# A helical minibinder for a ClbS/DfsB family protein

How does a binder meet a surface that is both acidic and greasy? At this site, aspartates and glutamates lie beside aromatic rings and loops with exposed backbone. Charged side chains can pair with the acids but are costly to bury, while nonpolar ones cover the rings but cannot satisfy polar groups.

The target is a ClbS/DfsB family four-helix bundle protein from Chloroflexota, possibly a single domain of it. All structures and binding effects here are computational predictions, with no experimental measurements behind them.

Target sequence: MDKQLTTAQLLEVMHTARSNWEALLREAGEARLTEPGVEGDWSLKDIIAHITYFETWATNCLMAIRRGEPLPLPEYKGLSIDEENALIYERQRSLPLADVLRDSQISFQRSIESVQGLHDDDLYDVKFTRATGVAWSVHDLLDGDTYEHYQEHSVSVRAWLDRVAAH

The starting design is an 89-residue minibinder: MRRNLTRRERKRLKKMVRLYLQEALKDYKEDANPANLAELIEVLRFARDNGLSFGEVYDLLDFILDWLGFDEASQEEVFRIAERVFEER

This is the structural model for those sequences.
């Protein structure tokens, strides 16, 4: 039983999820953001870059839909979900932390901008997205790759923070 | 046995397949040559091998073929190609 959000409510959920995520990052402290082992071999830096990648793609899709422009294709063709994640991880692990953090902030702001000014009806009306060649709602395009993605990884990050604080 | 995809991951897979099918079908509509047919088949195999059902792919094709303006005979041809790909499994 899913409740439909207004645009204002979606923006509030996105801001709250981001604020909670940033609080976890602040609790970890900058010196710990590169420690491996938060999720498998991944550090918080790796998780941040992973979220940024998918958030950016989903945001680009919505902006293209709003502008009547062609949708961006996935960067890597023919990869399974696990193969795509692994390839992106390997490519991004050499990025400087400062670049990862900057890109994360830019991506979040763009995700907010992509939602601003949408009418409440546009979030769930597949007729809006079908006219531009997409068979799913605006909310379905965004939810998993924006605010839900922060929430999903927060579980592992919280567990890791509690573990390292105990030692 | 392949792991189950999460709800988010399944949405991602459908988004990828949707875009790949759109590109392959655009090319196939413009010129139904063997190379373009082979590309369409490879995308359909990708969808199958990554865990989409025939019904899920059927729904994507139904939307895309209508959106791209395939005539009825051409739509029937594409559905039959997809059916054969999924019967290979």

Its helix 1 runs along the site, flanked by an N-terminal loop and helices 2 and 3. Each mutant is made from the running best and compared with it. Mutations are always in the binder.

## Helices 1 and 3 against the target's loops

Q: Binder M16, in helix 1, rests on target P74, and binder W67, in helix 3, on target T132 and G133. What does M16→K + W67→F do?

A: The mutant is a better predicted binder and becomes the running best. K16 still touches P74, but also forms a salt bridge with target E84 and a hydrogen bond to the target's L79 backbone. F67 keeps the tryptophan's partners. Lysine's combination of a greasy stem and a charged tip plausibly explains the gain, though neither mutation is tested alone.

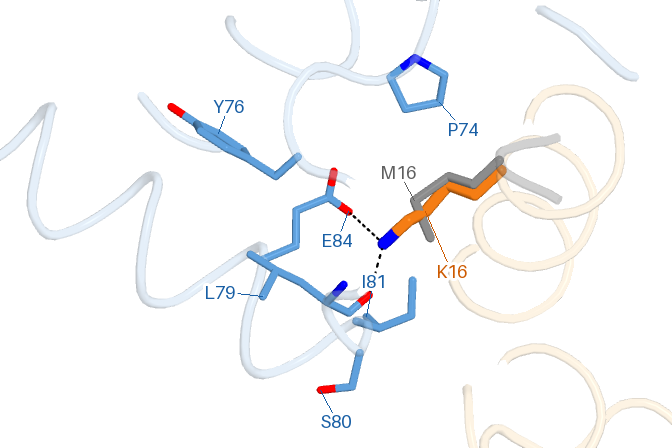
M16→K near target P74, L79 and E84, with the old side chain gray, the new one orange and target residues blue. These views use one predicted model apiece and draw its polar contacts as dashes; the text goes by what most predictions agree on, which may be fewer bonds.

Q: Binder F67 now lies against target T132 and G133. What happens with F67→Y?

A: The mutation is predicted to be neutral, so F67 stays. Tyrosine touches the same residues, and its hydroxyl apparently finds nothing useful to do.

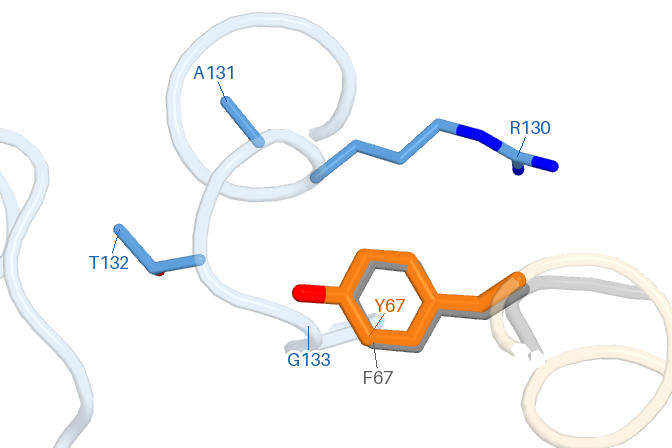
F67→Y beside target R130, A131, T132 and G133.

## Helix 1 and the N-terminal loop

Q: In helix 1, binder R8 contacts target G144, hydrogen-bonds to H149 and pairs with D145 and E152, while binder L19 touches target W57 and P74. How does R8→F + L19→A fare?

A: It is predicted to bind more weakly and is dropped. F8 lies against target E148 and E152 with no charge to offer them, and A19 no longer reaches W57. Either the lost salt bridges or the lost nonpolar cover could be responsible.

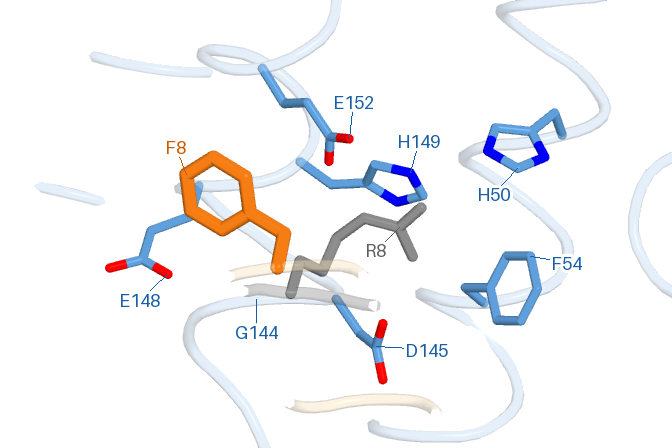
R8→F among target D145, E148, H149 and E152.

Q: Binder Q22, farther along helix 1, only grazes target G133. What about Q22→R?

A: Predicted binding hardly changes, and Q22 stays. R22 hydrogen-bonds to the target's T132 backbone, but binder R18 loses its bond to G133 and binder R7 its salt bridge to target D143. The gain and losses may cancel.

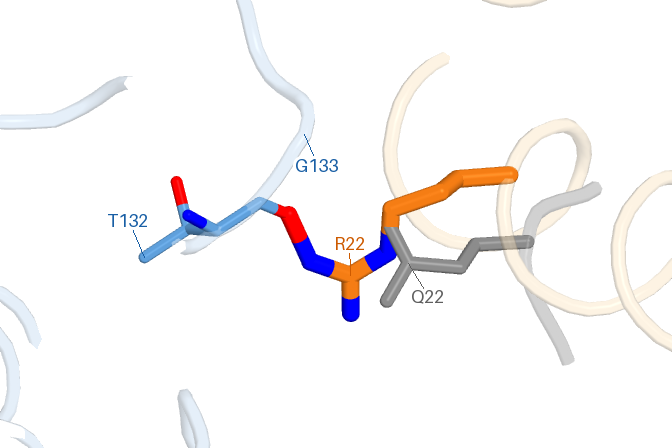
Q22→R next to target T132 and G133.

Q: Binder R2, in the N-terminal loop, has no lasting partner on the target. Does R2→K matter?

A: The swap is predicted to be neutral and is not kept. Lysine preserves the charge and likewise stays unengaged.

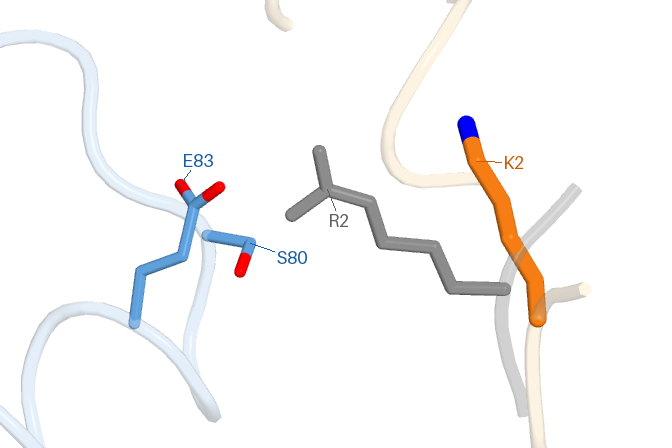
R2→K with target S80 and E83.

Q: Binder R18, in helix 1, hydrogen-bonds to the target's G133 backbone and leans on target W136. What follows from R18→H?

A: This mutant is predicted to bind more tightly, and H18 joins the running best. Histidine keeps both interactions and adds contact with target V134, although binder K15 loses a salt bridge to target D145. A compact polar ring probably fits this uncharged loop better than a long, flexible cation.

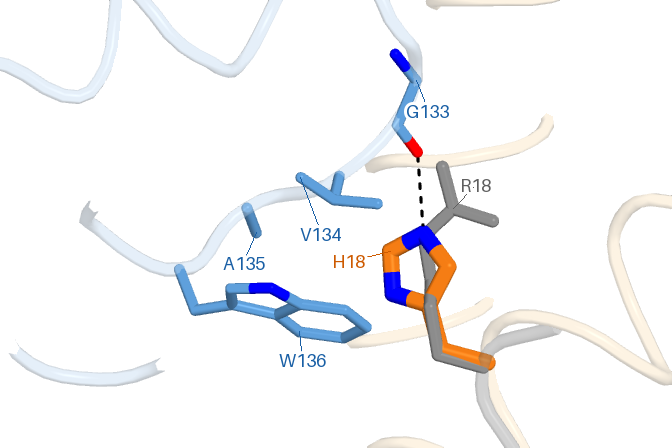
R18→H against target G133, V134 and W136.

Q: Binder R8 touches target G144 and H149 and pairs with E152. Its neighbor E9 touches target I81, close to the like charge of D82. What does R8→Y + E9→H bring?

A: The result is a poorer predicted binder, and it is set aside. Y8 hydrogen-bonds to target D145 but loses the E152 salt bridge, while H9 keeps I81 without the charge repulsion. Losing arginine among the acids is the likelier cause, though H9 cannot be cleared.

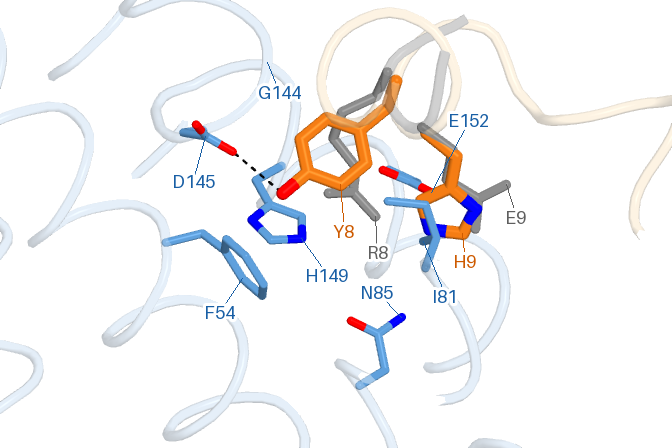
R8→Y + E9→H near target I81, D145, H149 and E152.

Q: Binder L19 sits against target W57, P74 and W136. How does L19→F compare?

A: Predicted binding is about the same, so leucine remains. F19 additionally reaches target L71, L73 and V134, but binder Y20 loses contact with P74. The patch seems to accept a larger nonpolar group without rewarding it.

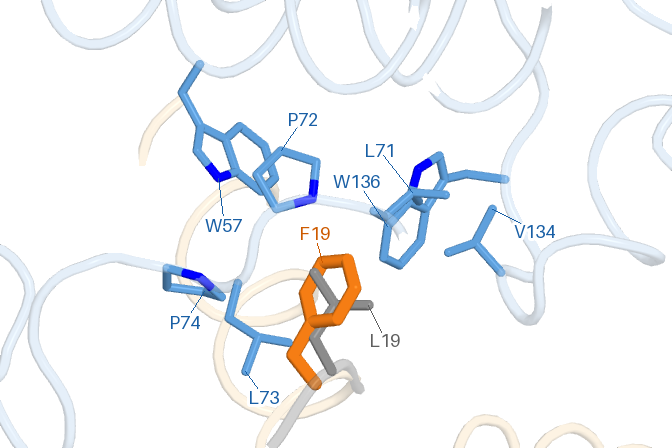
L19→F among target W57, L71, L73, P74, V134 and W136.

Q: Binder K11, in helix 1, pairs with target D140 and D143 and bonds to the D140 backbone, while binder Q22 touches target G133. What is the effect of K11→Y + Q22→H?

A: Together they are predicted to be neutral, and neither is kept. Y11 rests on D140 and hydrogen-bonds to it, and H22 merely brushes G133. The lysine's salt bridges appear replaceable.

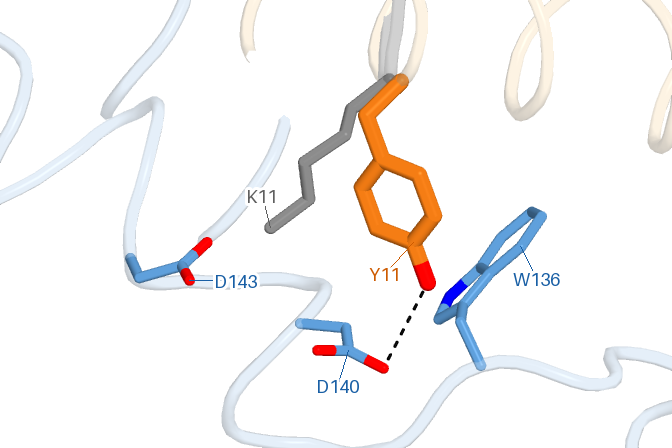
K11→Y beside target W136, D140 and D143.

## Across the three helices and the loop

Q: Binder L19 covers target W57, P74 and W136, and binder F63, in helix 3, lies along target R130, G133, V134 and A135. What comes of L19→P + F63→Y?

A: The mutant is predicted to bind far more weakly and is discarded. P19 touches target L73 and P74 but leaves both tryptophans. Y63 bonds to the V134 backbone while losing R130 and G133. Proline is the main suspect, since it lacks the amide hydrogen a helix needs and could distort helix 1, but it is not tested alone.

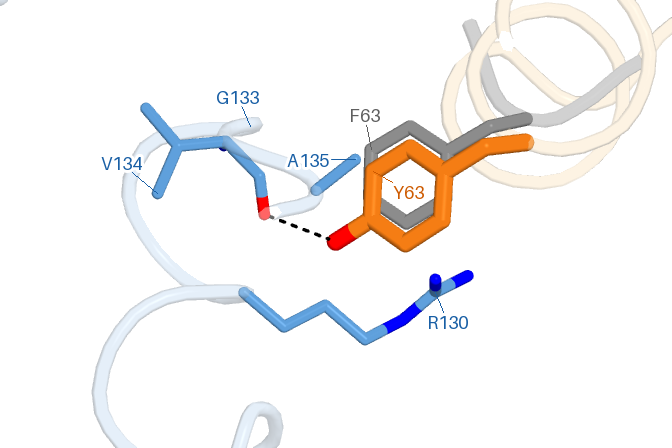
F63→Y along target R130, G133, V134 and A135.

Q: Binder K11 pairs with target D140 and D143, and binder N50, in helix 2, touches target S80. What about K11→W + N50→V?

A: There is no clear change in predicted binding, and the running best stands. W11 keeps the bond to the D140 backbone and lies against target W136, while V50 still meets S80. Ring contact may make up for the lost charge.

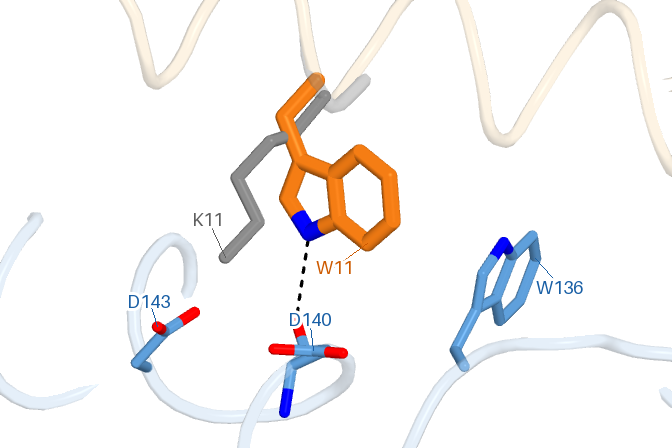
K11→W near target W136, D140 and D143.

Q: Binder R3, in the N-terminal loop, forms a salt bridge with target D82. What does R3→F do?

A: It is predicted to be neutral and is not adopted. F3 makes no persistent contact, which suggests that this peripheral salt bridge is worth little, perhaps because water competes for it.

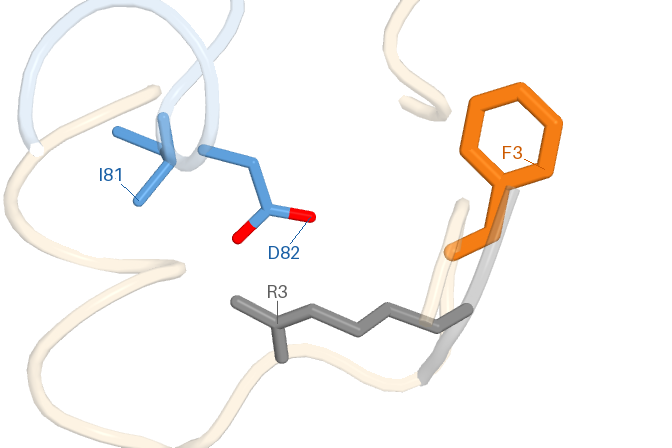
R3→F with target I81 and D82.

Q: Binder K15, in helix 1, lies on target W57 and W136 and bonds to the backbone of D140 and L141. How does K15→L fare?

A: The mutant is an equally good predicted binder, and K15 stays. Leucine gives up the hydrogen bonds but touches both tryptophans and L141. Much of lysine's contribution here may come from its hydrocarbon stem.

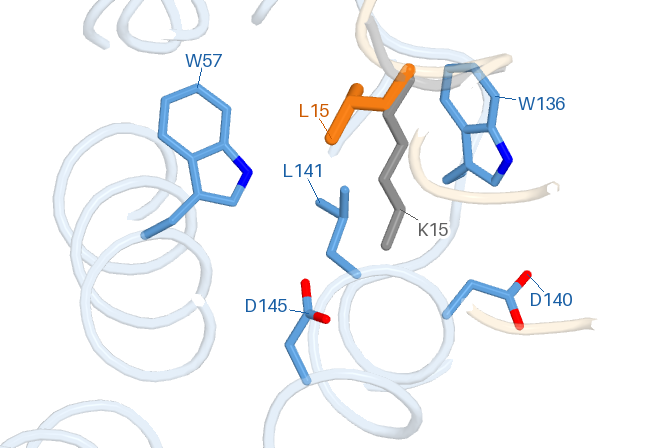
K15→L among target W57, W136, D140 and L141.

Q: Binder R8 meets target G144, H149 and E152, and binder F46, in helix 2, rests on target G78 and L79. What happens with R8→V + F46→Y?

A: The pair is predicted to be deleterious and is dropped. V8 keeps those neighbors and adds target E148, but cannot form a salt bridge. Y46 retains its contacts and gains a bond to the L79 backbone. Every mutant lacking R8 has fared worse, which points to the arginine, although each carries a second mutation.

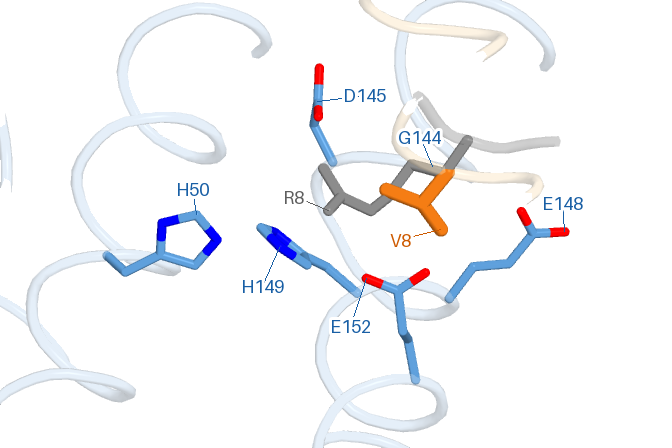
R8→V facing target G144, E148, H149 and E152.

Q: Binder F63 spans target R130, G133, V134 and A135. What is the effect of F63→Q?

A: Predicted binding holds steady, and F63 is retained. Q63 makes only a backbone hydrogen bond with R130, and binder Q22 gains one to target T132. The ring seems dispensable, which strengthens the suspicion of proline in L19→P + F63→Y.

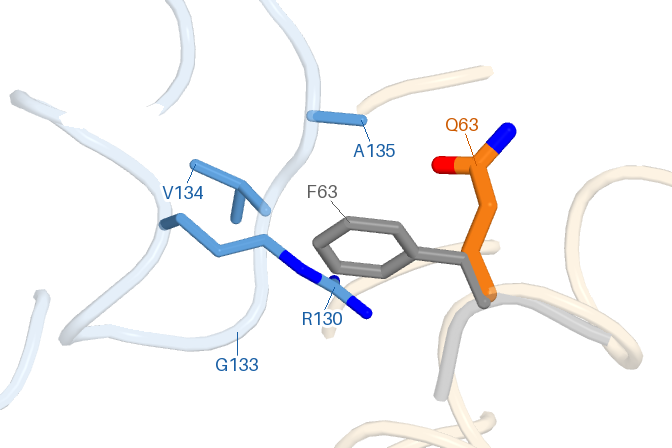
F63→Q beside target R130, G133, V134 and A135.

## The target's F54, S80 and I81 region

Q: Binder E9 touches target I81 near D82, while binder R12, also in helix 1, lies against target F54 and I81 and pairs with E84. What does E9→Y + R12→V do?

A: It gives a much poorer predicted binder and is rejected. Both new side chains touch I81, but V12 reaches neither F54 nor E84. Valine is probably too short for this space, and it also favors helices less. Y9 may share the blame.

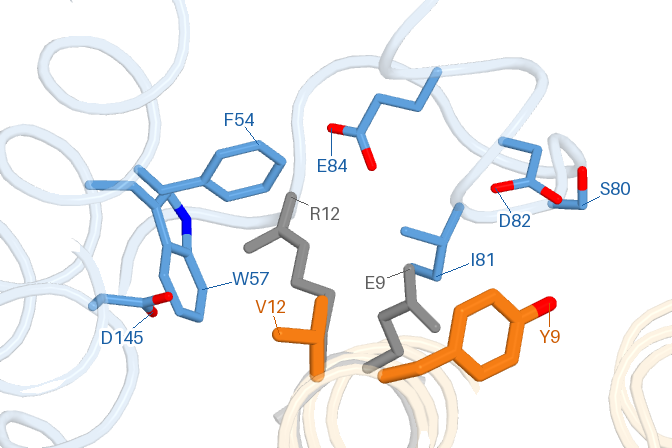
E9→Y + R12→V near target F54, I81, D82 and E84.

Q: Starting again from binder R12, which meets target F54, I81 and E84, and binder Q22, on target G133, how does R12→Y + Q22→L fare?

A: The pair is predicted to be beneficial and becomes the running best. Y12 keeps the arginine's neighbors, adds target W57 and P74, and replaces the E84 salt bridge with a hydrogen bond. L22 simply stays on G133. Tyrosine likely drives the gain by filling an aromatic hollow while still satisfying the acid, though the two mutations are not separated.

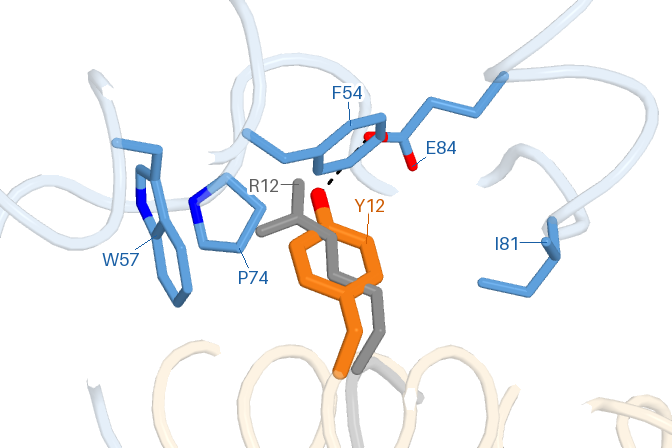
R12→Y among target F54, W57, P74, I81 and E84.

Q: Binder N50 touches target S80. What follows from N50→S?

A: The mutation is predicted to be neutral, so N50 stays. The shorter serine loses regular contact with the target, suggesting that this edge contributes little.

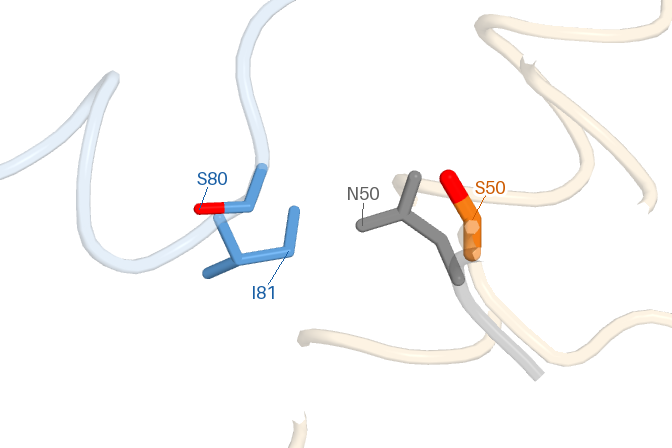
N50→S near target S80 and I81.

## The whole interface

The best design overall carries R12→Y + M16→K + R18→H + Q22→L + W67→F. It is a far better predicted binder than the start, and its interface is modelled with confidence.

Final sequence: MRRNLTRRERKYLKKKVHLYLLEALKDYKEDANPANLAELIEVLRFARDNGLSFGEVYDLLDFILDFLGFDEASQEEVFRIAERVFEER

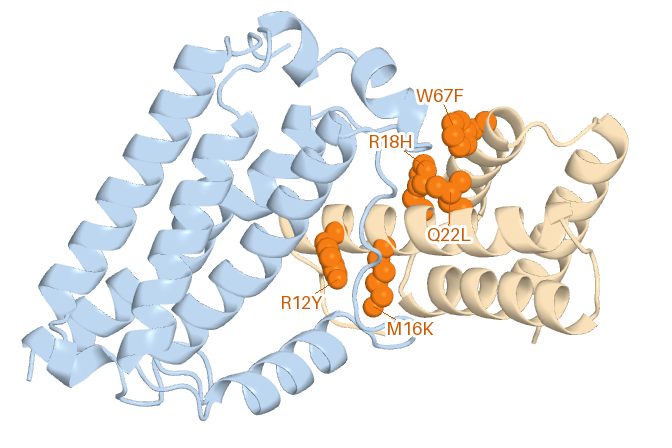
The final complex, with the target pale blue, the binder pale orange and side chains that differ from the start as orange spheres.

The predictions favor a binder whose helix 1 matches the site patch by patch. They favor arginine at binder position 8, facing target D145 and E152, and tyrosine at 12, covering target F54 and W57 while bonding to E84. Lysine suits 16, where it reaches target E84 and the loop backbone, and histidine suits 18, against target G133 to W136. Position 19 takes a sizeable nonpolar side chain, leucine or phenylalanine, over target W57 and P74. Of the gains, only H18 is established by a single mutation.

Binder positions 2, 3, 11, 15, 22, 50, 63 and 67 tolerate the alternatives tried, and extra contacts alone do not guarantee tighter predicted binding. Judging from paired mutations, the predictions disfavor removing the charge at 8, shrinking the side chain at 12 or 19, and placing proline in the middle of helix 1.